User: The target is a plasmid stabilization system protein from unclassified Candidatus Bathyarchaeota, possibly just one domain of it.

Target sequence: MGSKLASFWTAKFTGTFKRGYKRLSGGVRRRVETAIEMLLSSKDPRKEGHRLHGPWEGCYSYEIGLKHRLIYKVEFERKEIEFLAVGTHKIY

Starting antibody Fv: VH: EVQLLESGGGLVQPGGSLRLSCAASGFTISDYTMSWVRQAPGKGLEWVSAILRNPSLTYYADSVKGRFTISRDNSKNTLYLQMNSLRDEDTAVYYCAKALSFAHRFSFSDWGQGTLVTVSS VL: DIQMTQSPSSLSASVGDRVTITCQASQDIDDSLNWYQQRPGKAPKLLIFEATTLQTGVPSRFSGSGSGTDFTFTISSLQPEDIATYYCQQGFIAPYTFGQGTKLEIK

Here is the predicted structure of the unmutated complex.
Amino acid sequence: MGSKLASFWTAKFTGTFKRGYKRLSGGVRRRVETAIEMLLSSKDPRKEGHRLHGPWEGCYSYEIGLKHRLIYKVEFERKEIEFLAVGTHKIY
Amino acid sequence: EVQLLESGGGLVQPGGSLRLSCAASGFTISDYTMSWVRQAPGKGLEWVSAILRNPSLTYYADSVKGRFTISRDNSKNTLYLQMNSLRDEDTAVYYCAKALSFAHRFSFSDWGQGTLVTVSS
Amino acid sequence: DIQMTQSPSSLSASVGDRVTITCQASQDIDDSLNWYQQRPGKAPKLLIFEATTLQTGVPSRFSGSGSGTDFTFTISSLQPEDIATYYCQQGFIAPYTFGQGTKLEIK
């Protein structure tokens, strides 16, 4: 039996995510970073957040404290998580 | 001033092993994604491996997966690449590279001068 | 894997010339495109990240443009010290592939 290859999710960051991330305070930014790394190590990142509908159909939202959301989409075939936006509830 | 100093390269036979080190100064290595990038003589650049801030999050190019292991020692501020089952095609200069930021984890803002690994019968 | 194709593979230009190098990704990488300069015997140096943003300390004669799949790197007025090989590289998804390089020489 050969060695089992570790298989973690691979992150993709969109331009929209990067712009939102840049505007965050240092404390919120650090929480977002921790959340992203938790999602990358999750067995099923969909179960960590809330499913979105409408314009964001197929995407998920992870809560960062009371005011902020991290929006992501999970691609199972390629084992990728695409991080689409981060900010207050206005990013919806 | 950010500095990265690679060591541990040398001549090794196919099937052999080497451990590369990259001593970092001017920043805390555990705050950034760190990568190894290699360049075969006269050839282009190839990303090899990365380790994230969470050290259990490690990533490898398919060409080295299962043979190479990236790690770091935070107390020594040092990045490592354990290379096993070496092949002729692993002959290259190996660079240690620091990510620009969390959001630009694979934009390599700082590089070491490289260490040469030669795999030859 | 995302293939990164540079054009041309090599070029010669005179001091003061405008130099243009293109890079094409085999699929959409948004703005996650980096440009590096590598002088002979030296490590690569990051010039441009996020397709268009100059790294600190990089001269303003260097610029980048594009998004999606088609990217352009420009030296507005070539200087003797710009002799190097230039690489594009996508930082969007693993493996974080490099272009094959463009060797730039002075006539």

How does this design sit?

Advisor: All structures and outcomes here are computed predictions, not assay results. H: and L: mark the antibody's heavy and light chains, each numbered sequentially, and target residues have no prefix.

In CDR-H3, H:Phe102 nestles among Phe13, Tyr21, Glu33, Ile36 and Glu37. CDR-H2 covers Phe8 and the helix bearing Glu33 and Glu37. The light chain meets Thr10 and Lys12 and forms salt bridges to Lys18.

User: What does H:R53D + H:N54V do?

Advisor: H:Arg53 forms a salt bridge with Glu33, close to Arg30, and H:Asn54 has a backbone hydrogen bond to Glu37. The mutant ranks far worse than the start. The model finds no reliable placement for it, perhaps because aspartate brings negative charge toward two glutamates.

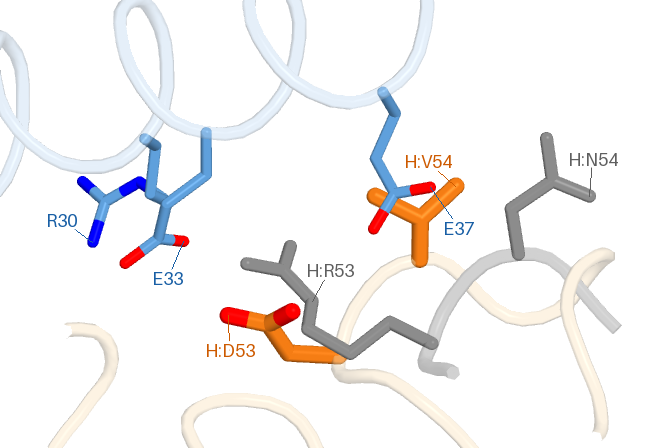
H:R53D + H:N54V near Arg30, Glu33 and Glu37, with old side chains gray, new ones orange and target residues blue. Throughout, dashed lines are the polar contacts of just the one model drawn; the text counts only contacts that most of the models share.

User: And H:R53K + H:F102L + L:E50L + L:Y96E?

Advisor: Besides H:Arg53 and H:Phe102, this replaces L:Glu50, which pairs with Lys18, and L:Tyr96, which grazes Thr10. By the model, it is far less likely to bind than the start. Its position is uncertain, but losing both an aromatic anchor and a salt bridge could explain the drop.

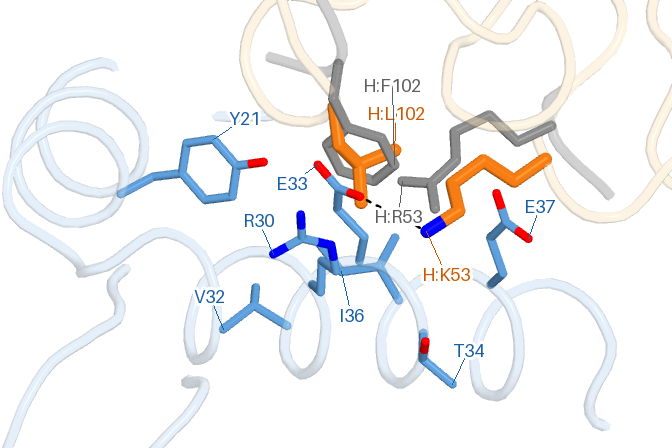
H:F102L and H:R53K beside Tyr21, Glu33, Ile36 and Glu37.

User: What about H:N54T + H:S56D + H:Y59W + L:D30N?

Advisor: H:Asn54 bonds to Glu37, H:Ser56 brushes Phe8, and L:Asp30 hydrogen-bonds to the Gly15 backbone. H:Tyr59 lies against Phe8 and hydrogen-bonds to the Trp9 backbone. A far weaker binder than the start is expected. No dependable structure emerges, though tryptophan may be unable to reproduce tyrosine's bond.

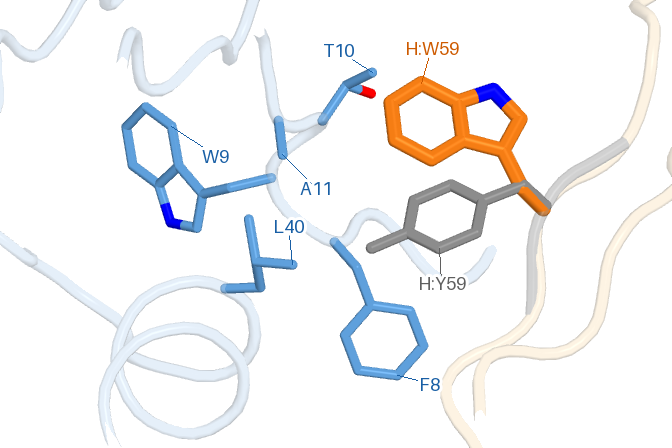
H:Y59W laid onto the earlier pose, near Phe8, Trp9 and Thr10.

User: How does H:S56R + H:L57I fare?

Advisor: H:Ser56 is at the edge of Phe8, while H:Leu57 touches Phe8, Glu37, Leu40 and Ser41. This pair ranks better and becomes the running best. H:Arg56 still only skims Phe8, and H:Ile57 keeps just Phe8 and Glu37. H:Tyr59 gains contact with Trp9, while H:Phe102 loses Glu37. The loop may settle more favorably, but the contacts offer no clear explanation.

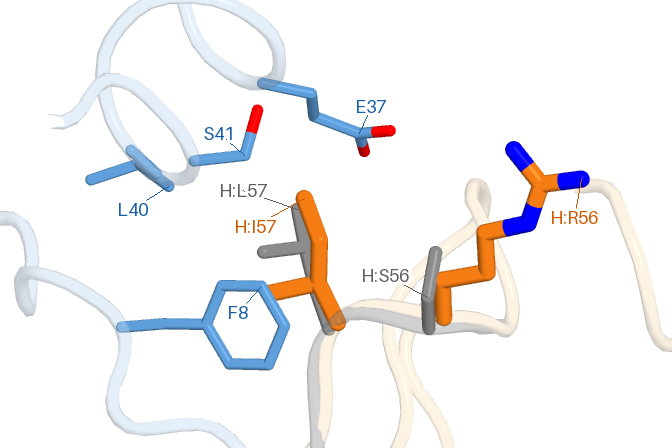
H:L57I + H:S56R with Phe8, Glu37, Leu40 and Ser41.

User: From there, what about H:Y59I + H:F102G?

Advisor: H:Tyr59 now spans Phe8, Trp9 and Thr10, and H:Phe102 sits among Phe13, Tyr21, Glu33 and Ile36. The model makes binding far less likely than for the running best, and cannot place the mutant with confidence. Removing both rings probably strips away much of the buried surface.

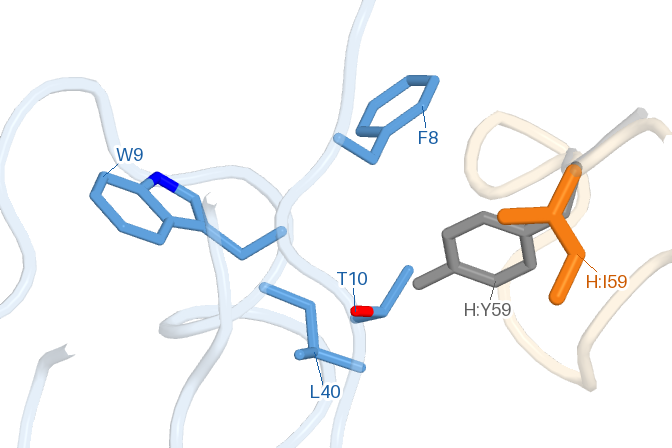
H:Y59I laid onto the earlier pose, beside Phe8, Trp9 and Thr10.

User: And H:I57L + H:Y59W + L:Q27W + L:I93A?

Advisor: H:Ile57 touches Phe8 and Glu37, H:Tyr59 holds the Trp9 backbone, L:Gln27 hydrogen-bonds to Arg78, and L:Ile93 meets Lys12 and Glu80. The combination ranks far worse, with no trustworthy binding mode. Leucine 57 is workable in the starting design, so suspicion falls more on the other substitutions, including tryptophan 59 again.

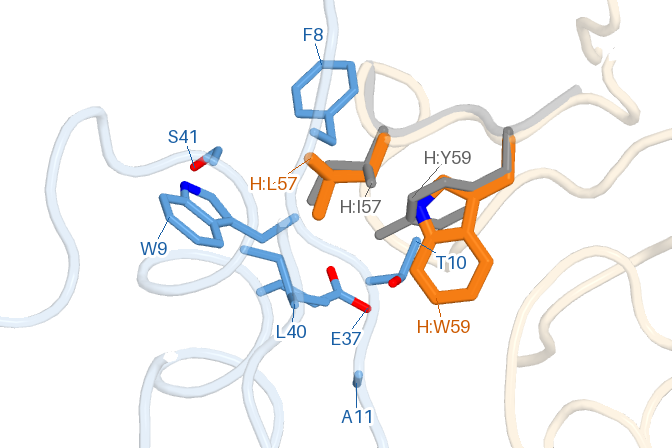
H:Y59W + H:I57L laid onto the earlier pose, near Phe8, Trp9, Glu37 and Leu40.

User: What happens with H:Y59R + L:D30E?

Advisor: Both old residues hydrogen-bond to the target's backbone, H:Tyr59 at Trp9 and L:Asp30 at Gly15. The prediction is for a much weaker binder, whose orientation is unresolved. Flexible, charged arginine is plausibly a poor stand-in for a ring lying against Phe8.

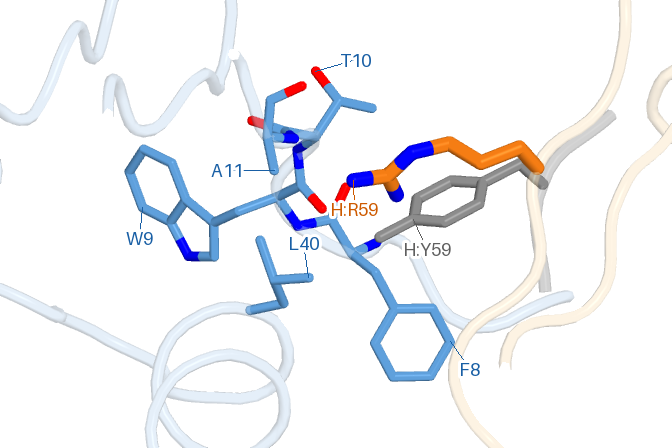
H:Y59R laid onto the earlier pose, by Phe8, Trp9 and Thr10.

User: What does H:A103V + H:H104N do?

Advisor: H:Ala103 touches Tyr21, and H:His104 rests against Lys18. The mutant is more likely to bind, by the model, and takes over as the running best. H:Val103 reaches Phe13, Lys18 and Tyr21, while H:Asn104 hardly meets Lys18. Salt bridges appear from H:Arg53 to Glu37 and from L:Glu50 to Lys22, though H:Asn54 loses its backbone bond. Valine probably fills spare hydrophobic space, but its effect is not isolated.

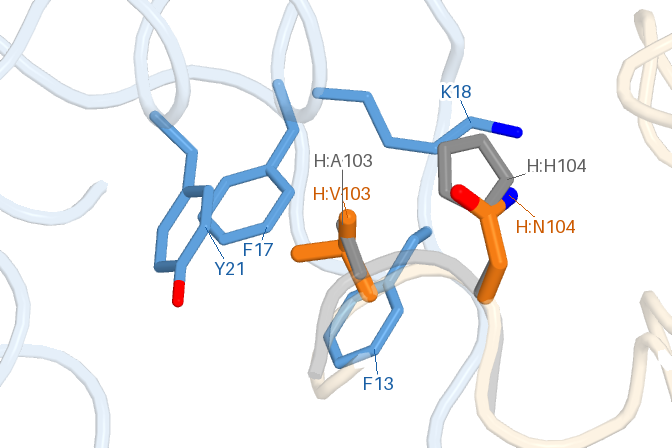
H:A103V + H:H104N with Phe13, Phe17, Lys18 and Tyr21.

User: And H:R53K + H:R56W?

Advisor: H:Arg53 now bridges both Glu33 and Glu37, while H:Arg56 has only marginal contact with Phe8. This ranks far below the running best, and no convincing complex forms in the model. Lysine may cover two glutamates less well, or tryptophan may crowd the loop; the pair cannot separate these possibilities.

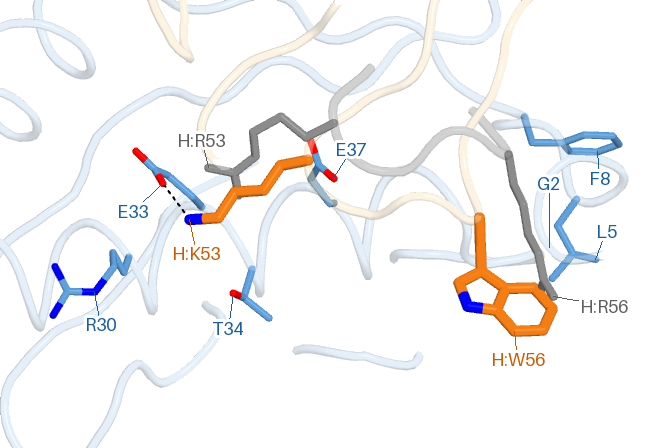
H:R53K + H:R56W near Phe8, Glu33 and Glu37.

User: How about H:N54Y + H:V103E + L:D30Q?

Advisor: H:Asn54 grazes Glu37 and Ser41, H:Val103 touches Phe13, Lys18 and Tyr21, and L:Asp30 meets Thr14 and Gly15. Binding is expected to be far weaker. H:Tyr54 adds hydrogen bonds to Thr34 and Glu37, but H:Glu103 loses Phe13 and L:Gln30 makes no lasting contact. Putting a carboxylate among aromatic rings likely carries a cost that nearby Lys18 does not repay.

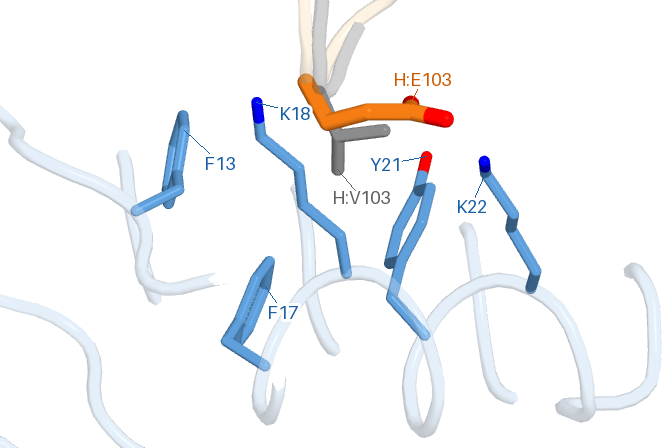
H:V103E among Phe13, Phe17, Lys18 and Tyr21.

User: What about H:N54T + L:S32R + L:F92Y?

Advisor: H:Asn54 is only lightly engaged, L:Ser32 hydrogen-bonds to Lys18, and L:Phe92 leans on Lys12. The mutant ranks worse. The antibody shifts, with H:Thr54 bonding to Glu37, L:Arg32 to the Ala11 backbone, and L:Tyr92 to Thr10, Arg78 and Glu80. However, H:Tyr59 loses its Trp9 bond, H:Ile57 leaves Phe8, and H:Arg53 loses its salt bridge to Glu37. The new bonds apparently fail to compensate.

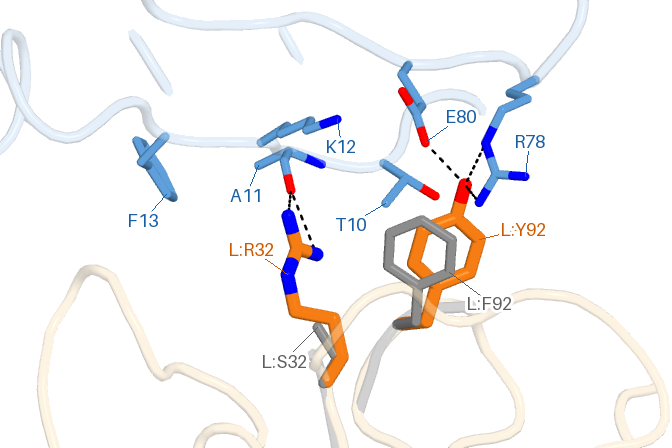
L:F92Y + L:S32R near Thr10, Ala11, Lys12, Arg78 and Glu80, with the old binder laid onto the new pose.

User: And H:N104W + H:R105G?

Advisor: H:Asn104 skims Lys18, and H:Arg105 lies against Phe13. By the model, this is less likely to bind. H:Trp104 spreads over Lys18, Tyr21 and Lys22, but H:Gly105 gives up Phe13 and H:Phe102 loses Tyr21. Tryptophan may displace that ring, or glycine may loosen the loop.

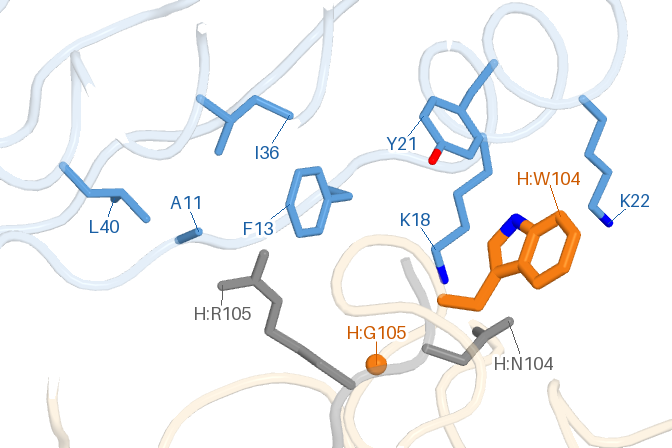
H:N104W + H:R105G beside Phe13, Lys18, Tyr21 and Lys22.

User: What comes of H:F102W + H:V103F + L:S32Q?

Advisor: H:Phe102 touches Tyr21, Glu33 and Ile36, H:Val103 sits between Phe13 and Tyr21, and L:Ser32 bonds to Lys18. The result ranks far worse. H:Trp102 adds a hydrogen bond to Glu37 and H:Phe103 reaches Phe17, while L:Gln32 only brushes Lys18 and H:Tyr59 loses Thr10. Two enlarged neighbors may overfill the site despite their added contacts.

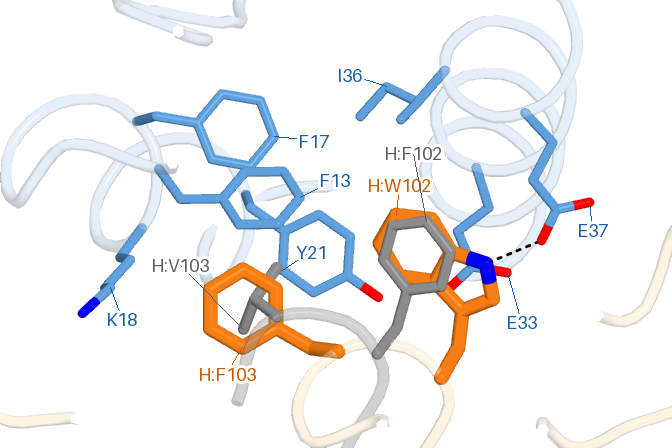
H:F102W + H:V103F among Phe13, Phe17, Tyr21, Ile36 and Glu37.

User: How does H:R105P + L:D30E + L:I93T do?

Advisor: H:Arg105 touches Phe13, L:Asp30 meets Thr14 and Gly15, and L:Ile93 rests on Lys12. It is expected to be a stronger binder and becomes the running best. H:Pro105 keeps Phe13, L:Thr93 hydrogen-bonds to Glu80, and H:Asn104 now bonds to Lys18. Proline may stiffen the loop, and threonine suits its polar surroundings. L:Glu30 loses its old contacts and approaches the similarly charged Glu82, so it may merely be tolerated.

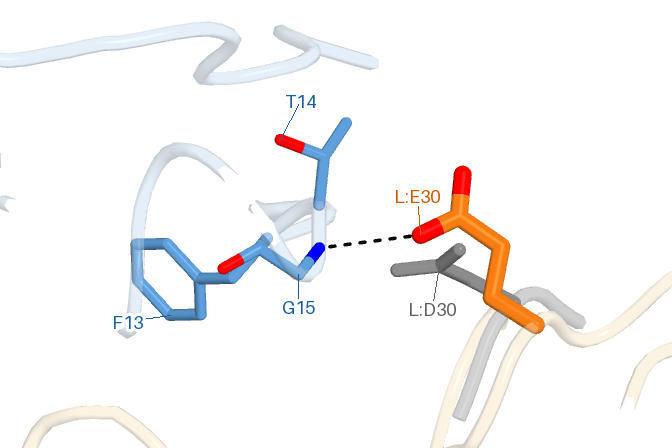
L:D30E near Phe13, Thr14 and Gly15.

User: And H:N54H + H:Y59L + H:F102L + L:D31N?

Advisor: H:Asn54 grazes Glu37, H:Tyr59 covers Phe8 through Thr10, H:Phe102 sits by Tyr21 and Ile36, and L:Asp31 pairs with Lys18. The model rates binding far less likely and settles on no clear arrangement. Leucine remains hydrophobic, but probably cannot replace either ring's broad face or tyrosine's hydroxyl.

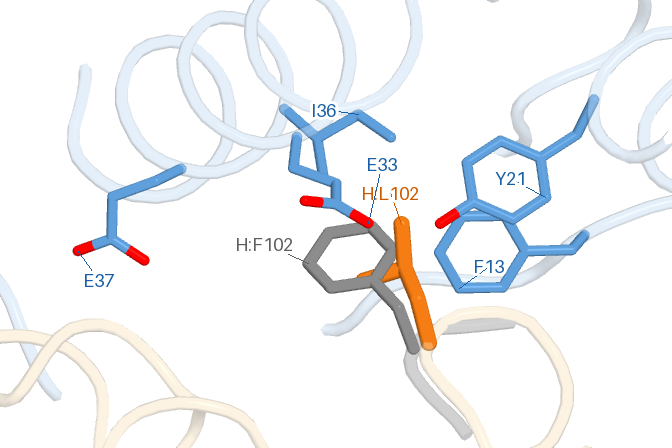
H:F102L beside Phe13, Tyr21, Glu33, Ile36 and Glu37.

User: What about H:R53K + H:N104R + L:S32Q + L:A94M?

Advisor: H:Arg53 bridges Glu33 and Glu37, and H:Asn104 bonds to Lys18. L:Ser32 just reaches Lys18, as L:Ala94 does Thr10. This mutant ranks better and is the new running best.

H:Lys53 keeps the Glu33 salt bridge and makes a backbone hydrogen bond to Glu37, as H:Asn54 does again. L:Met94 settles against Thr10, H:Val103 regains Phe13, and L:Gln32 stays peripheral. Improved packing may outweigh the drawbacks: H:Arg104 puts positive charge near Lys18, and the salt bridges from L:Asp31 to Lys18 and L:Glu50 to Lys22 disappear. Lysine 53 is evidently acceptable here, so its earlier poor showings may reflect the accompanying substitutions.

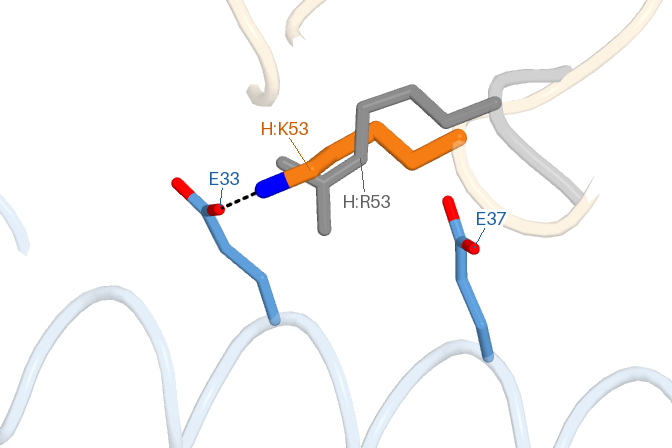
H:R53K with Glu33 and Glu37.

User: Which design is best overall?

Advisor: That last mutant, which ranks far better than the start and has a confidently predicted interface. It carries H:R53K + H:S56R + H:L57I + H:A103V + H:H104R + H:R105P + L:D30E + L:S32Q + L:I93T + L:A94M.

Final sequence: VH: EVQLLESGGGLVQPGGSLRLSCAASGFTISDYTMSWVRQAPGKGLEWVSAILKNPRITYYADSVKGRFTISRDNSKNTLYLQMNSLRDEDTAVYYCAKALSFVRPFSFSDWGQGTLVTVSS VL: DIQMTQSPSSLSASVGDRVTITCQASQDIEDQLNWYQQRPGKAPKLLIFEATTLQTGVPSRFSGSGSGTDFTFTISSLQPEDIATYYCQQGFTMPYTFGQGTKLEIK

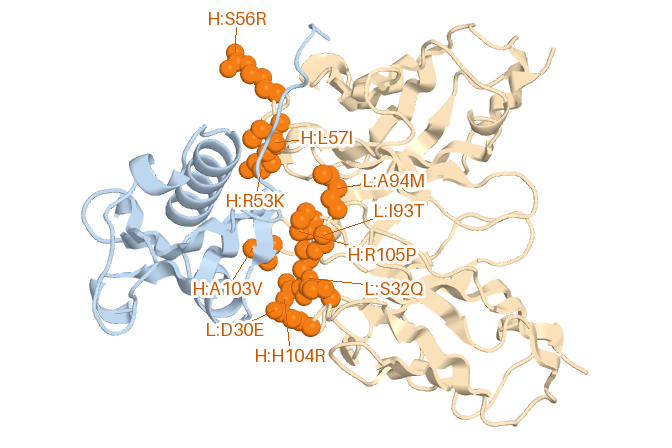
The whole final complex, with the target pale blue, the binder pale orange and side chains that differ from the start as orange spheres.

User: So what does this target want from a binder?

Advisor: The predictions favor two aromatic anchors: H:Tyr59, lying along Phe8 through Thr10 and bonded to the Trp9 backbone, and H:Phe102, among Phe13, Tyr21 and Ile36. Every mutant replacing either ranks far worse, although each also carries other substitutions.

Around these, the favored designs have modest hydrophobic side chains: H:Ile57 at Phe8, H:Val103 and H:Pro105 at Phe13, and L:Met94 at Thr10. They keep a positive charge at heavy position 53 for Glu33 and L:Glu50 for Lys18, and add a small hydrogen-bonding residue at light position 93 for Glu80.

The predictions argue against acids at heavy positions 53 and 103, extra bulk at 102 and 103 together, glycine at 105, and new hydrogen bonds that come at the price of moving the anchors.